Fitting a nanobody to a DUF6924 domain

How can a nanobody grip a surface that mixes acidic side chains, oily patches and exposed backbone? Covering oily groups is favorable, but polar groups stripped of water need new partners. This is the problem posed by a site on a DUF6924 domain-containing protein from Ceraceosorus. All structures and binding outcomes here are computed predictions, not measurements.

Target: MAPSPIFNLSAQDADKILSEIRSSGYIREVASDVPPEESGLWDVVHFVPDSFSPSAKLENQEAIIDHAVETLEKQEWDSTAIVVADERTAKDGSLLIYNVDSTQPKGKRLVGKLRAVPRSVIEVVCNLQVSNMDLKEYANCIKEGDVFDAGS

Starting nanobody: QVQLQESGGGLVQAGGSLRLSCAASGGSSFFLLMAWFRQAPGKAREFAAGIRASGDKTDYEDSVKGRFTISRDNAKNTMYLQMNSLKPEDTAVYYCAAARLTSNSGPWVESNYKYWGKGTQVTVSS

This is the structural model for those sequences.
């Protein structure tokens, strides 16, 4: 399974962000008979190694999406879901998720976006990667501007 | 722990109606998929009806299409199955099921569902 990339555009520690994503009881509930690290869910999202990141700034939505589609997919990353830690992450801990259609031309690749608590990120990303649902399943369950939380 | 509780089963004459309910409690309030599976005497458990989190995407096993209507009320964290025009072959234990994940095999495959109720008996007499 190819991982979905996390981009850290915040001042937050990357290891702390990933630890919070992995701290949910969700992995244990879904894959209850194995250690979390062996669930197949532990690595469904990961930070992009510096060797794959361009020196150019990835400061806006389109640049991040286009980098994932045009560069990271060639490096065995899944661009269907992209996770971003941004300025709001430093304030309330929430993470931004882009749902992307890589078959579309530049400027038309964003299908939707959702802000979620870290413990809900893995389940959203897993389901987007399967490609038989879209982000509206989650976004329609919350008010605009709210943070999605599947519960513990 | 997440718990699913079915209600509304019982004995009904052919042509009658029942409404099953499934309330979720004890944990996550969000499930991507909810479904009713049923198991007739001596048969394997099978998919009957399913509904996605958005509430507007549903699917039905062919033998119940047009007679059964699945719905969910996210504010009450409850799923319903309205069963009309019941037939003796609808006699089964009906299980509420929920999943946080779908799969490449599709959303209504039994193996997706990690959360199950204990089942409620529906008996349709001739």
């Amino acid at each position: 399974m190819a991982p979905s990339p996390i981009f850290n555009l915040s001042a937050q520690d990357a290891d702390k962000i990933l630890s919070e994503i992995r701290s949910s009881g969700y992995i244990r509930e879904v894959a209850s008979d194995v250690p979390p690290e062996e669930s197949g869910l532990w690595d469904v999202v990961h930070f992009v190694p510096d060797s794959f990141s361009p020196s150019a700034k990835l400061e806006n939505q389109e640049a991040i999406i286009d980098h994932a589609v045009e560069t990271l997919e060639k490096q065995e990353w899944d661009s269907t879901a992209i996770v971003v830690a941004d300025e709001r992450t430093a304030k309330d801990g929430s993470l931004l998720i882009y749902n992307v259609d890589s078959t579309q031309p530049k400027g038309k690749r964003l299908v939707g976006k959702l802000r979620a608590v870290p413990r809900s990120v893995i389940e959203v990303v897993c389901n987007l990667q399967v490609s038989n649902m879209d982000l509206k399943e989650y976004a329609n369950c919350i008010k605009e501007g709210d943070v999605f939380d599947a519960g513990s | 722990q997440v718990q699913l509780q079915e209600s509304g089963g019982g004995l009904v004459q052919a042509g009658g109606s029942l409404r099953l309910s499934c309330a979720a409690s004890g944990g996550s309030s969000f499930f991507l998929l909810m479904a009713w599976f049923r198991q007739a005497p001596g048969k394997a458990r099978e998919f009957a009806a399913g509904i996605r989190a958005s509430g507007d995407k549903t699917d039905y096993e062919d033998s119940v299409k047009g007679r059964f209507t699945i719905s969910r009320d996210n504010a009450k964290n409850t799923m319903y199955l309205q069963m009309n025009s019941l037939k003796p072959e609808d006699t089964a234990v009906y299980y509420c099921a929920a999943a946080r994940l779908t799969s490449n095999s599709g959303p209504w495959v039994e193996s997706n569902y990690k959360y199950w109720g204990k089942g409620t008996q529906v008996t349709v007499s001739s």

Substitutions are always in the binder, and each mutant is made from, and compared with, the best design so far.

What happens with K57M and N104F, when K57 in CDR2 only grazes target D134 and E137, and N104 in CDR3 grazes target V130? The modelled interface deteriorates sharply, and no reliable pose emerges. Such faint contacts do not explain the loss, and either substitution could be responsible.

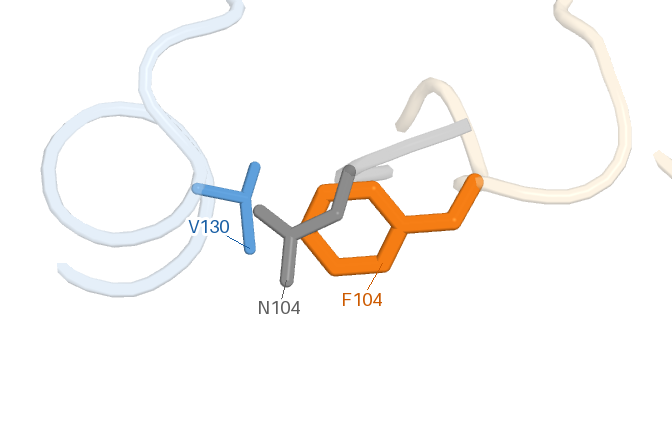
N104F beside target V130, with the old side chain gray, the new one orange and target residues blue. The close-ups each come from a single predicted structure, whose polar contacts are dashed; the description keeps to bonds found in a majority of the models.

What about S28E with L101N, where S28 in CDR1 brushes target A150, G151 and S152, and L101 in CDR3 rests against target Y26? This mutant fares far worse and cannot be placed with confidence. The added charge may be unwelcome at an acidic site, or asparagine may cover the tyrosine poorly.

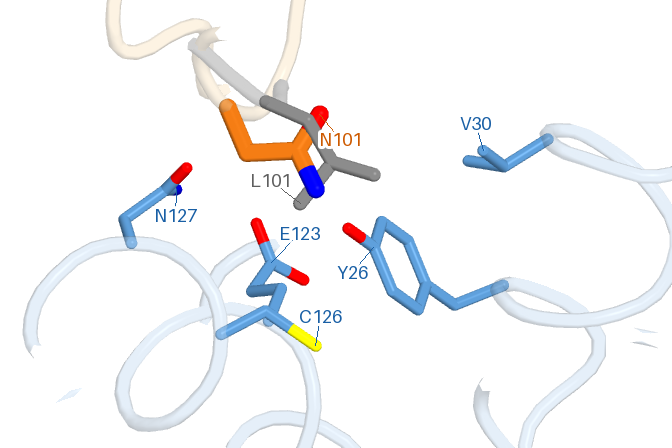
L101N laid onto the earlier pose, near target Y26, E123 and N127.

Binder S29 lightly touches target A150, so how does S29K fare? The modelled interface deteriorates greatly, leaving no dependable pose. A long, charged side chain may be hard to accommodate beside this target loop.

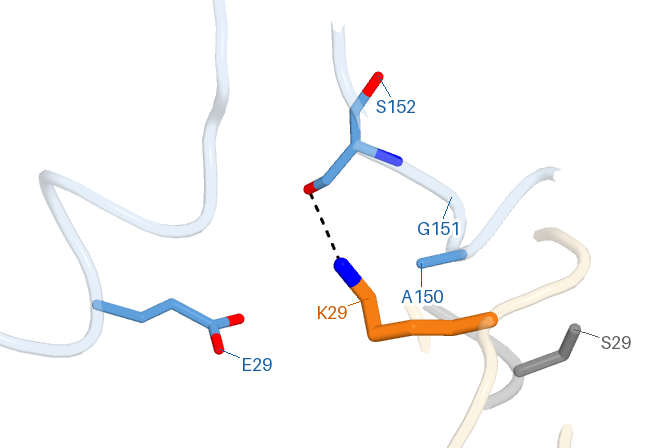
S29K with target E29, A150, G151 and S152.

And L101S alone, replacing the leucine that lies against target Y26? The result is again a large deterioration, with the binder's position uncertain. Serine probably offers too little carbon surface to the aromatic ring.

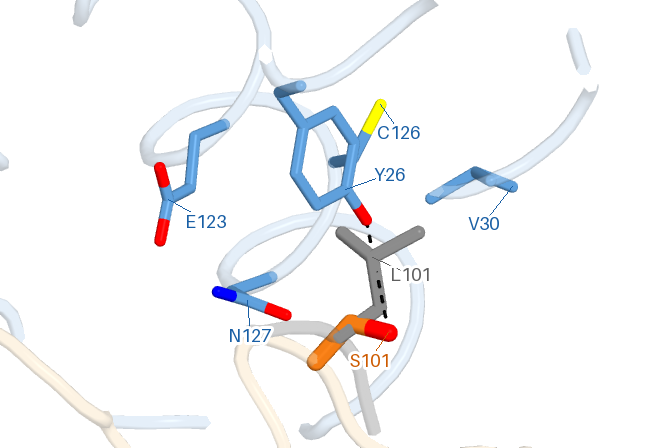
L101S among target Y26, V30, E123 and N127.

What do S28V and S29T do, given that both serines only skim the target loop around A150? The modelled interface improves, and both are carried forward. V28 still makes little contact, but T29 hydrogen bonds to the backbone of target A150 through both its side chain and its backbone. Binder G27 gains a backbone bond with target S152, while binder T102 loses its packing against target N132. Valine and threonine, branched at the beta carbon, favor extended chains, so they may align CDR1 with the target loop.

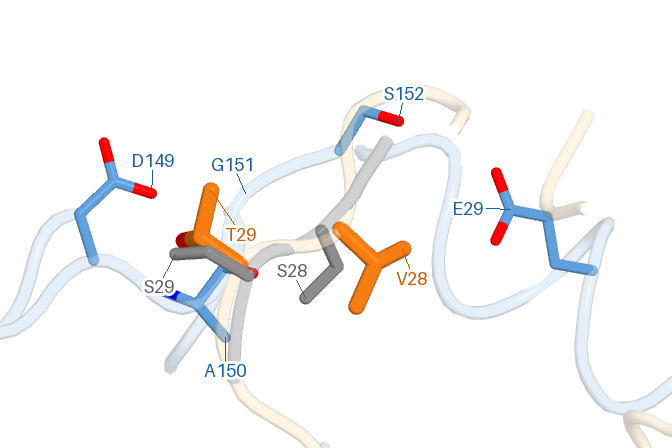
S28V and S29T alongside target D149 through S152.

Binder F30 nestles among target Y138, C141, F148 and A150, sharing a backbone hydrogen bond with the last. What comes of F30H? A steep deterioration follows, without a credible pose. In this setting, the more polar ring may not make up for the phenylalanine's hydrophobic packing.

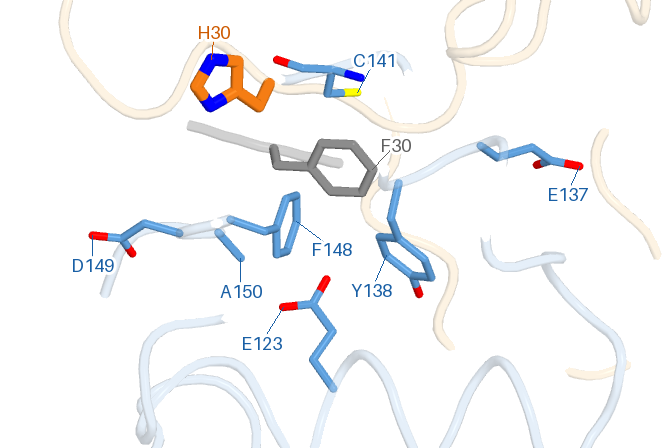
F30H amid target Y138, C141, F148 and A150.

How about S54T with Y115H, when S54 now just reaches target E137, and Y115 lies against target E29 and hydrogen bonds to it? The modelled interface deteriorates. T54 sits closely against E137 and H115 keeps both interactions with E29, so the contacts offer no clear explanation.

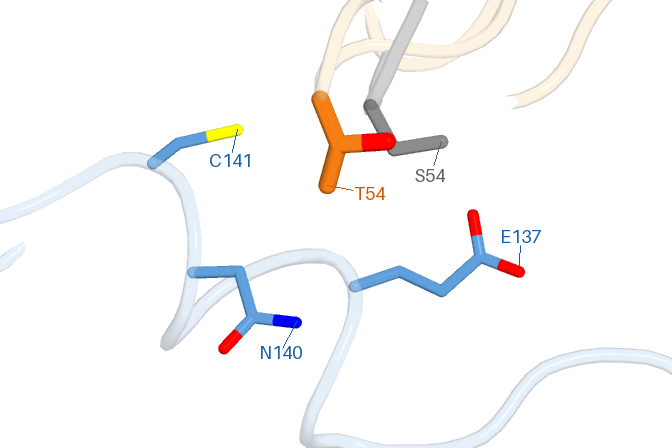
S54T near target E137, N140 and C141.

Binder R100 forms salt bridges with target E29 and E123, leans on Y26 and bonds through its backbone to N127, while binder N104 brushes target V130 and S131. Where do R100Q and N104W lead? They lead to a severe deterioration and no trustworthy pose. Losing a positive charge between two carboxylates is a likely cause, although the bulky tryptophan may contribute.

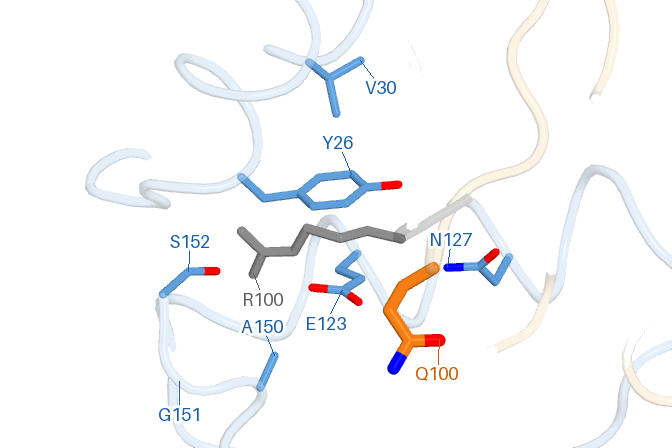
R100Q with target Y26, E123 and N127.

Binder R52 presses against target E137, forms a salt bridge with it and hydrogen bonds to the backbone of target N132. What does R52S bring? The modelled interface improves greatly, making this the best design so far. S52 hydrogen bonds to E137, and binder L33 and K57 now settle against target M133. Removing the long arginine may let its neighbors fit more closely while the glutamate keeps a partner.

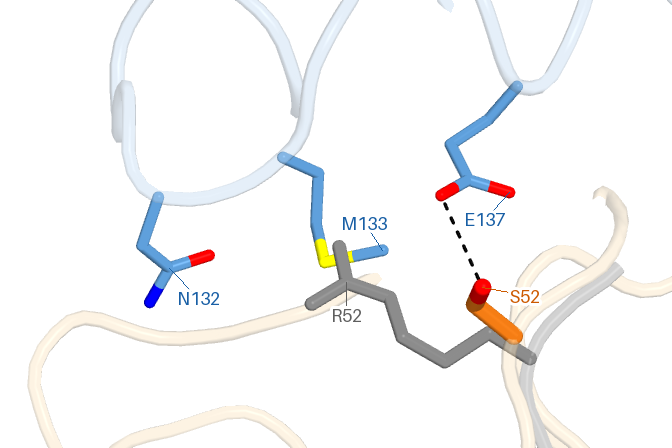
R52S beside target N132, M133 and E137.

What if G27L and L33A replace the glycine bonded to the backbone of target S152 and the leucine against target M133? The modelled interface deteriorates markedly. The pose shifts, with L27 only grazing target G151 and A33 grazing N132. Binder F31 gains contact with target E123, V124 and N127, but binder T29 and F30 lose their hydrogen bonds to A150. The loop pairing may need glycine's flexibility, or M133 may need the leucine's cover.

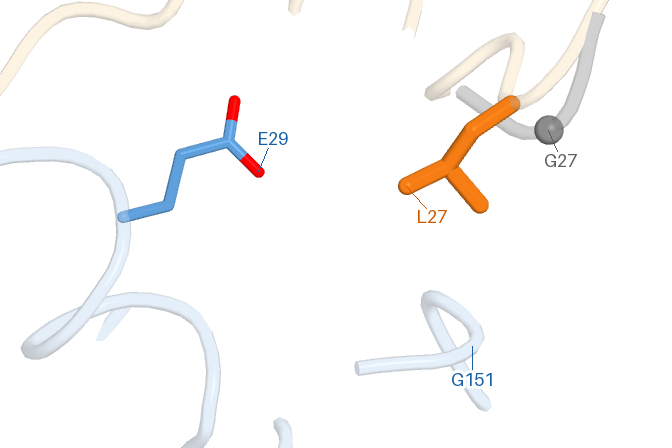
G27L near target E29 and G151, with the old binder laid onto the new pose.

Binder F30 now contacts target E137, Y138, C141, F148 and A150, and binder L101 contacts target Y26 and E123. How do F30H and L101T fare together? The modelled interface improves, and both are kept. H30 hydrogen bonds to the backbone of E137 while touching the other four residues, and T101 hydrogen bonds to Y26. Binder T29 adds a bond to the backbone of target D149, and binder R100 gains packing against E29 and E123. Since F30H was harmful earlier, its effect apparently depends on context, perhaps on T101, S52 or both.

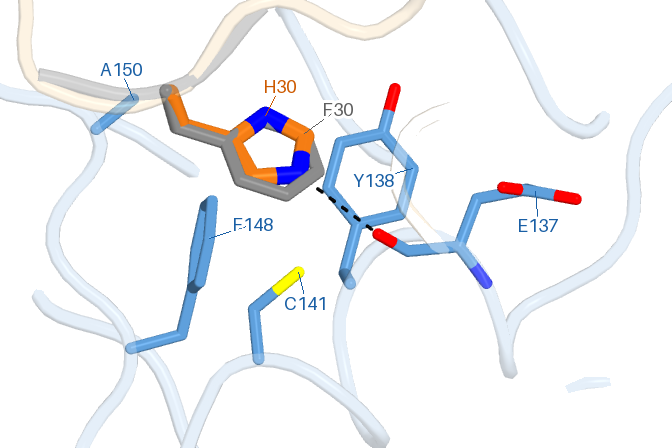
F30H with target E137, Y138, C141, F148 and A150.

What follows from H30V and T101L, which replace the residues bonded to target E137 and Y26? The deterioration is large. V30 packs only against target F148, and L101 rests on Y26 again. Binder D56 trades its packing and salt bridge with target K136 for a hydrogen bond to N140. Valine probably underfills the space a ring occupies, though its effect is not isolated.

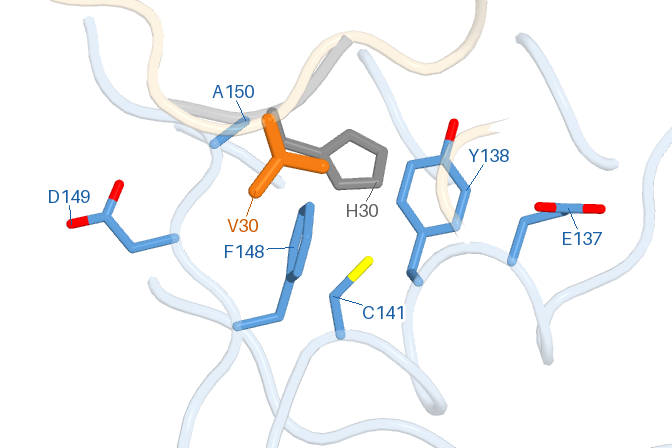
H30V among target E137, Y138, C141 and F148.

And L32I with Y115W, where L32 touches target N127, M133, E137 and Y138, and Y115 hydrogen bonds to target E29? Here the modelled interface deteriorates. I32 loses contact with E137, and W115 lies against E29 without bonding to it. Binder G27 and T29 also lose their bonds to target S152 and D149, respectively. Either the altered branching or the missing hydroxyl could be the cause.

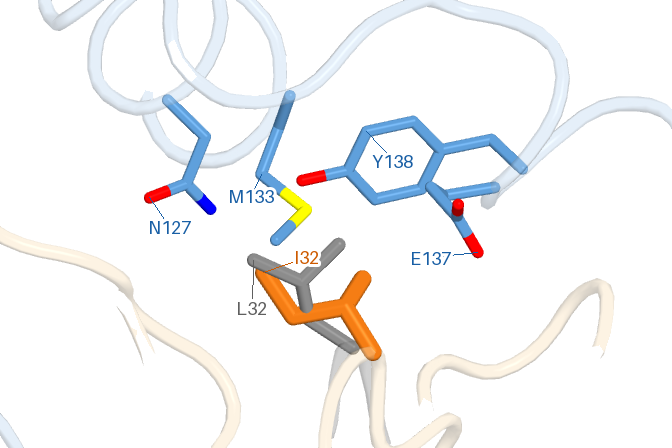
L32I beside target N127, M133, E137 and Y138.

What does H30D do to the position that bonds to the backbone of target E137 and contacts Y138, C141, F148 and A150? The modelled interface deteriorates heavily, with no convincing pose. A carboxylate is probably costly to bury among these largely nonpolar side chains.

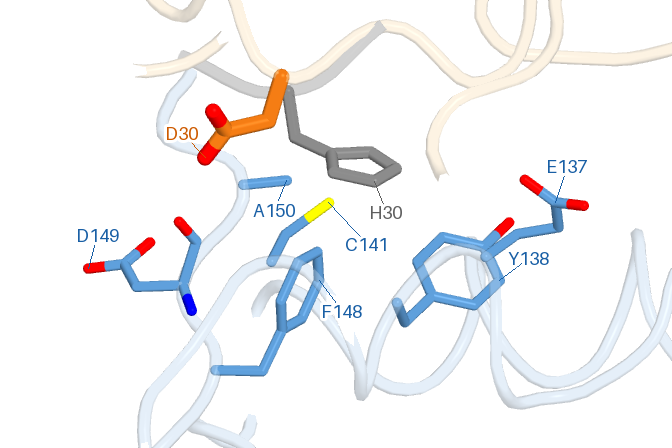
H30D laid onto the earlier pose, near target E137, Y138 and F148.

What of S52I with Y115W, when S52 and Y115 hydrogen bond to target E137 and E29, respectively? This mutant is far worse, and its placement is unresolved. Each substitution takes a hydroxyl away from a glutamate, and isoleucine may also crowd its neighbors.

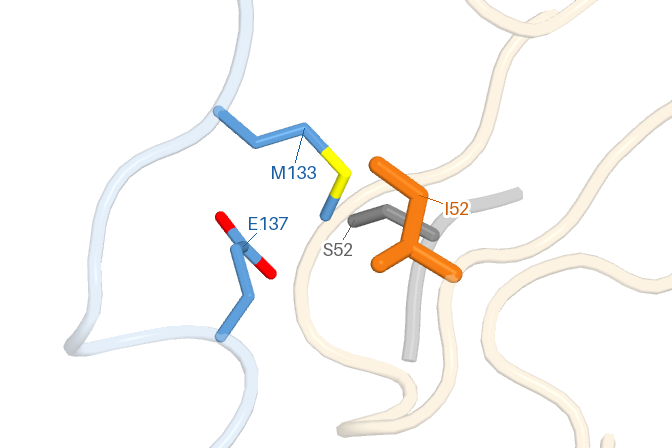
S52I next to target M133 and E137.

The best design overall carries S28V, S29T, F30H, R52S and L101T, and its confidently modelled interface is far better than the starting one.

Final nanobody: QVQLQESGGGLVQAGGSLRLSCAASGGVTHFLLMAWFRQAPGKAREFAAGISASGDKTDYEDSVKGRFTISRDNAKNTMYLQMNSLKPEDTAVYYCAAARTTSNSGPWVESNYKYWGKGTQVTVSS

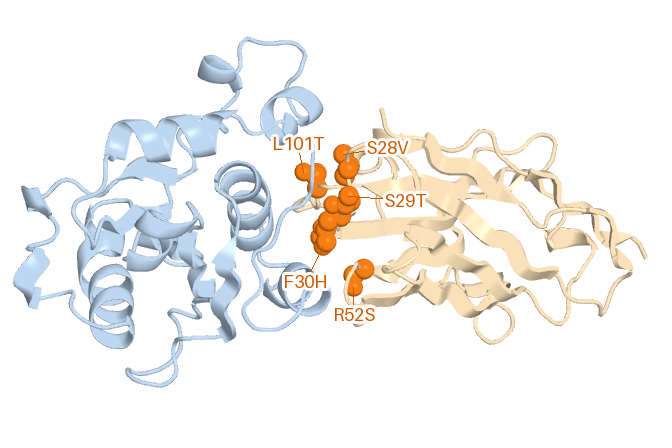
The final complex, with the target pale blue, the binder pale orange and side chains that differ from the start as orange spheres.

So what does this target want? In CDR1, the predictions favor G27 and the V28 and T29 pair for lying along the target's terminal loop, a ring at position 30 against target Y138 and F148, and leucines at 32 and 33 over target M133. In CDR2, they favor a small hydrogen bond donor, serine, at 52 facing target E137. In CDR3, they favor R100 between target E29 and E123, Y115 bonded to E29, and T101 facing target Y26, at least alongside binder H30.

They disfavor lysine at binder position 29, aspartate at 30 and serine at 101. They also counsel against preserving every salt bridge by habit, or judging a substitution apart from its neighbors.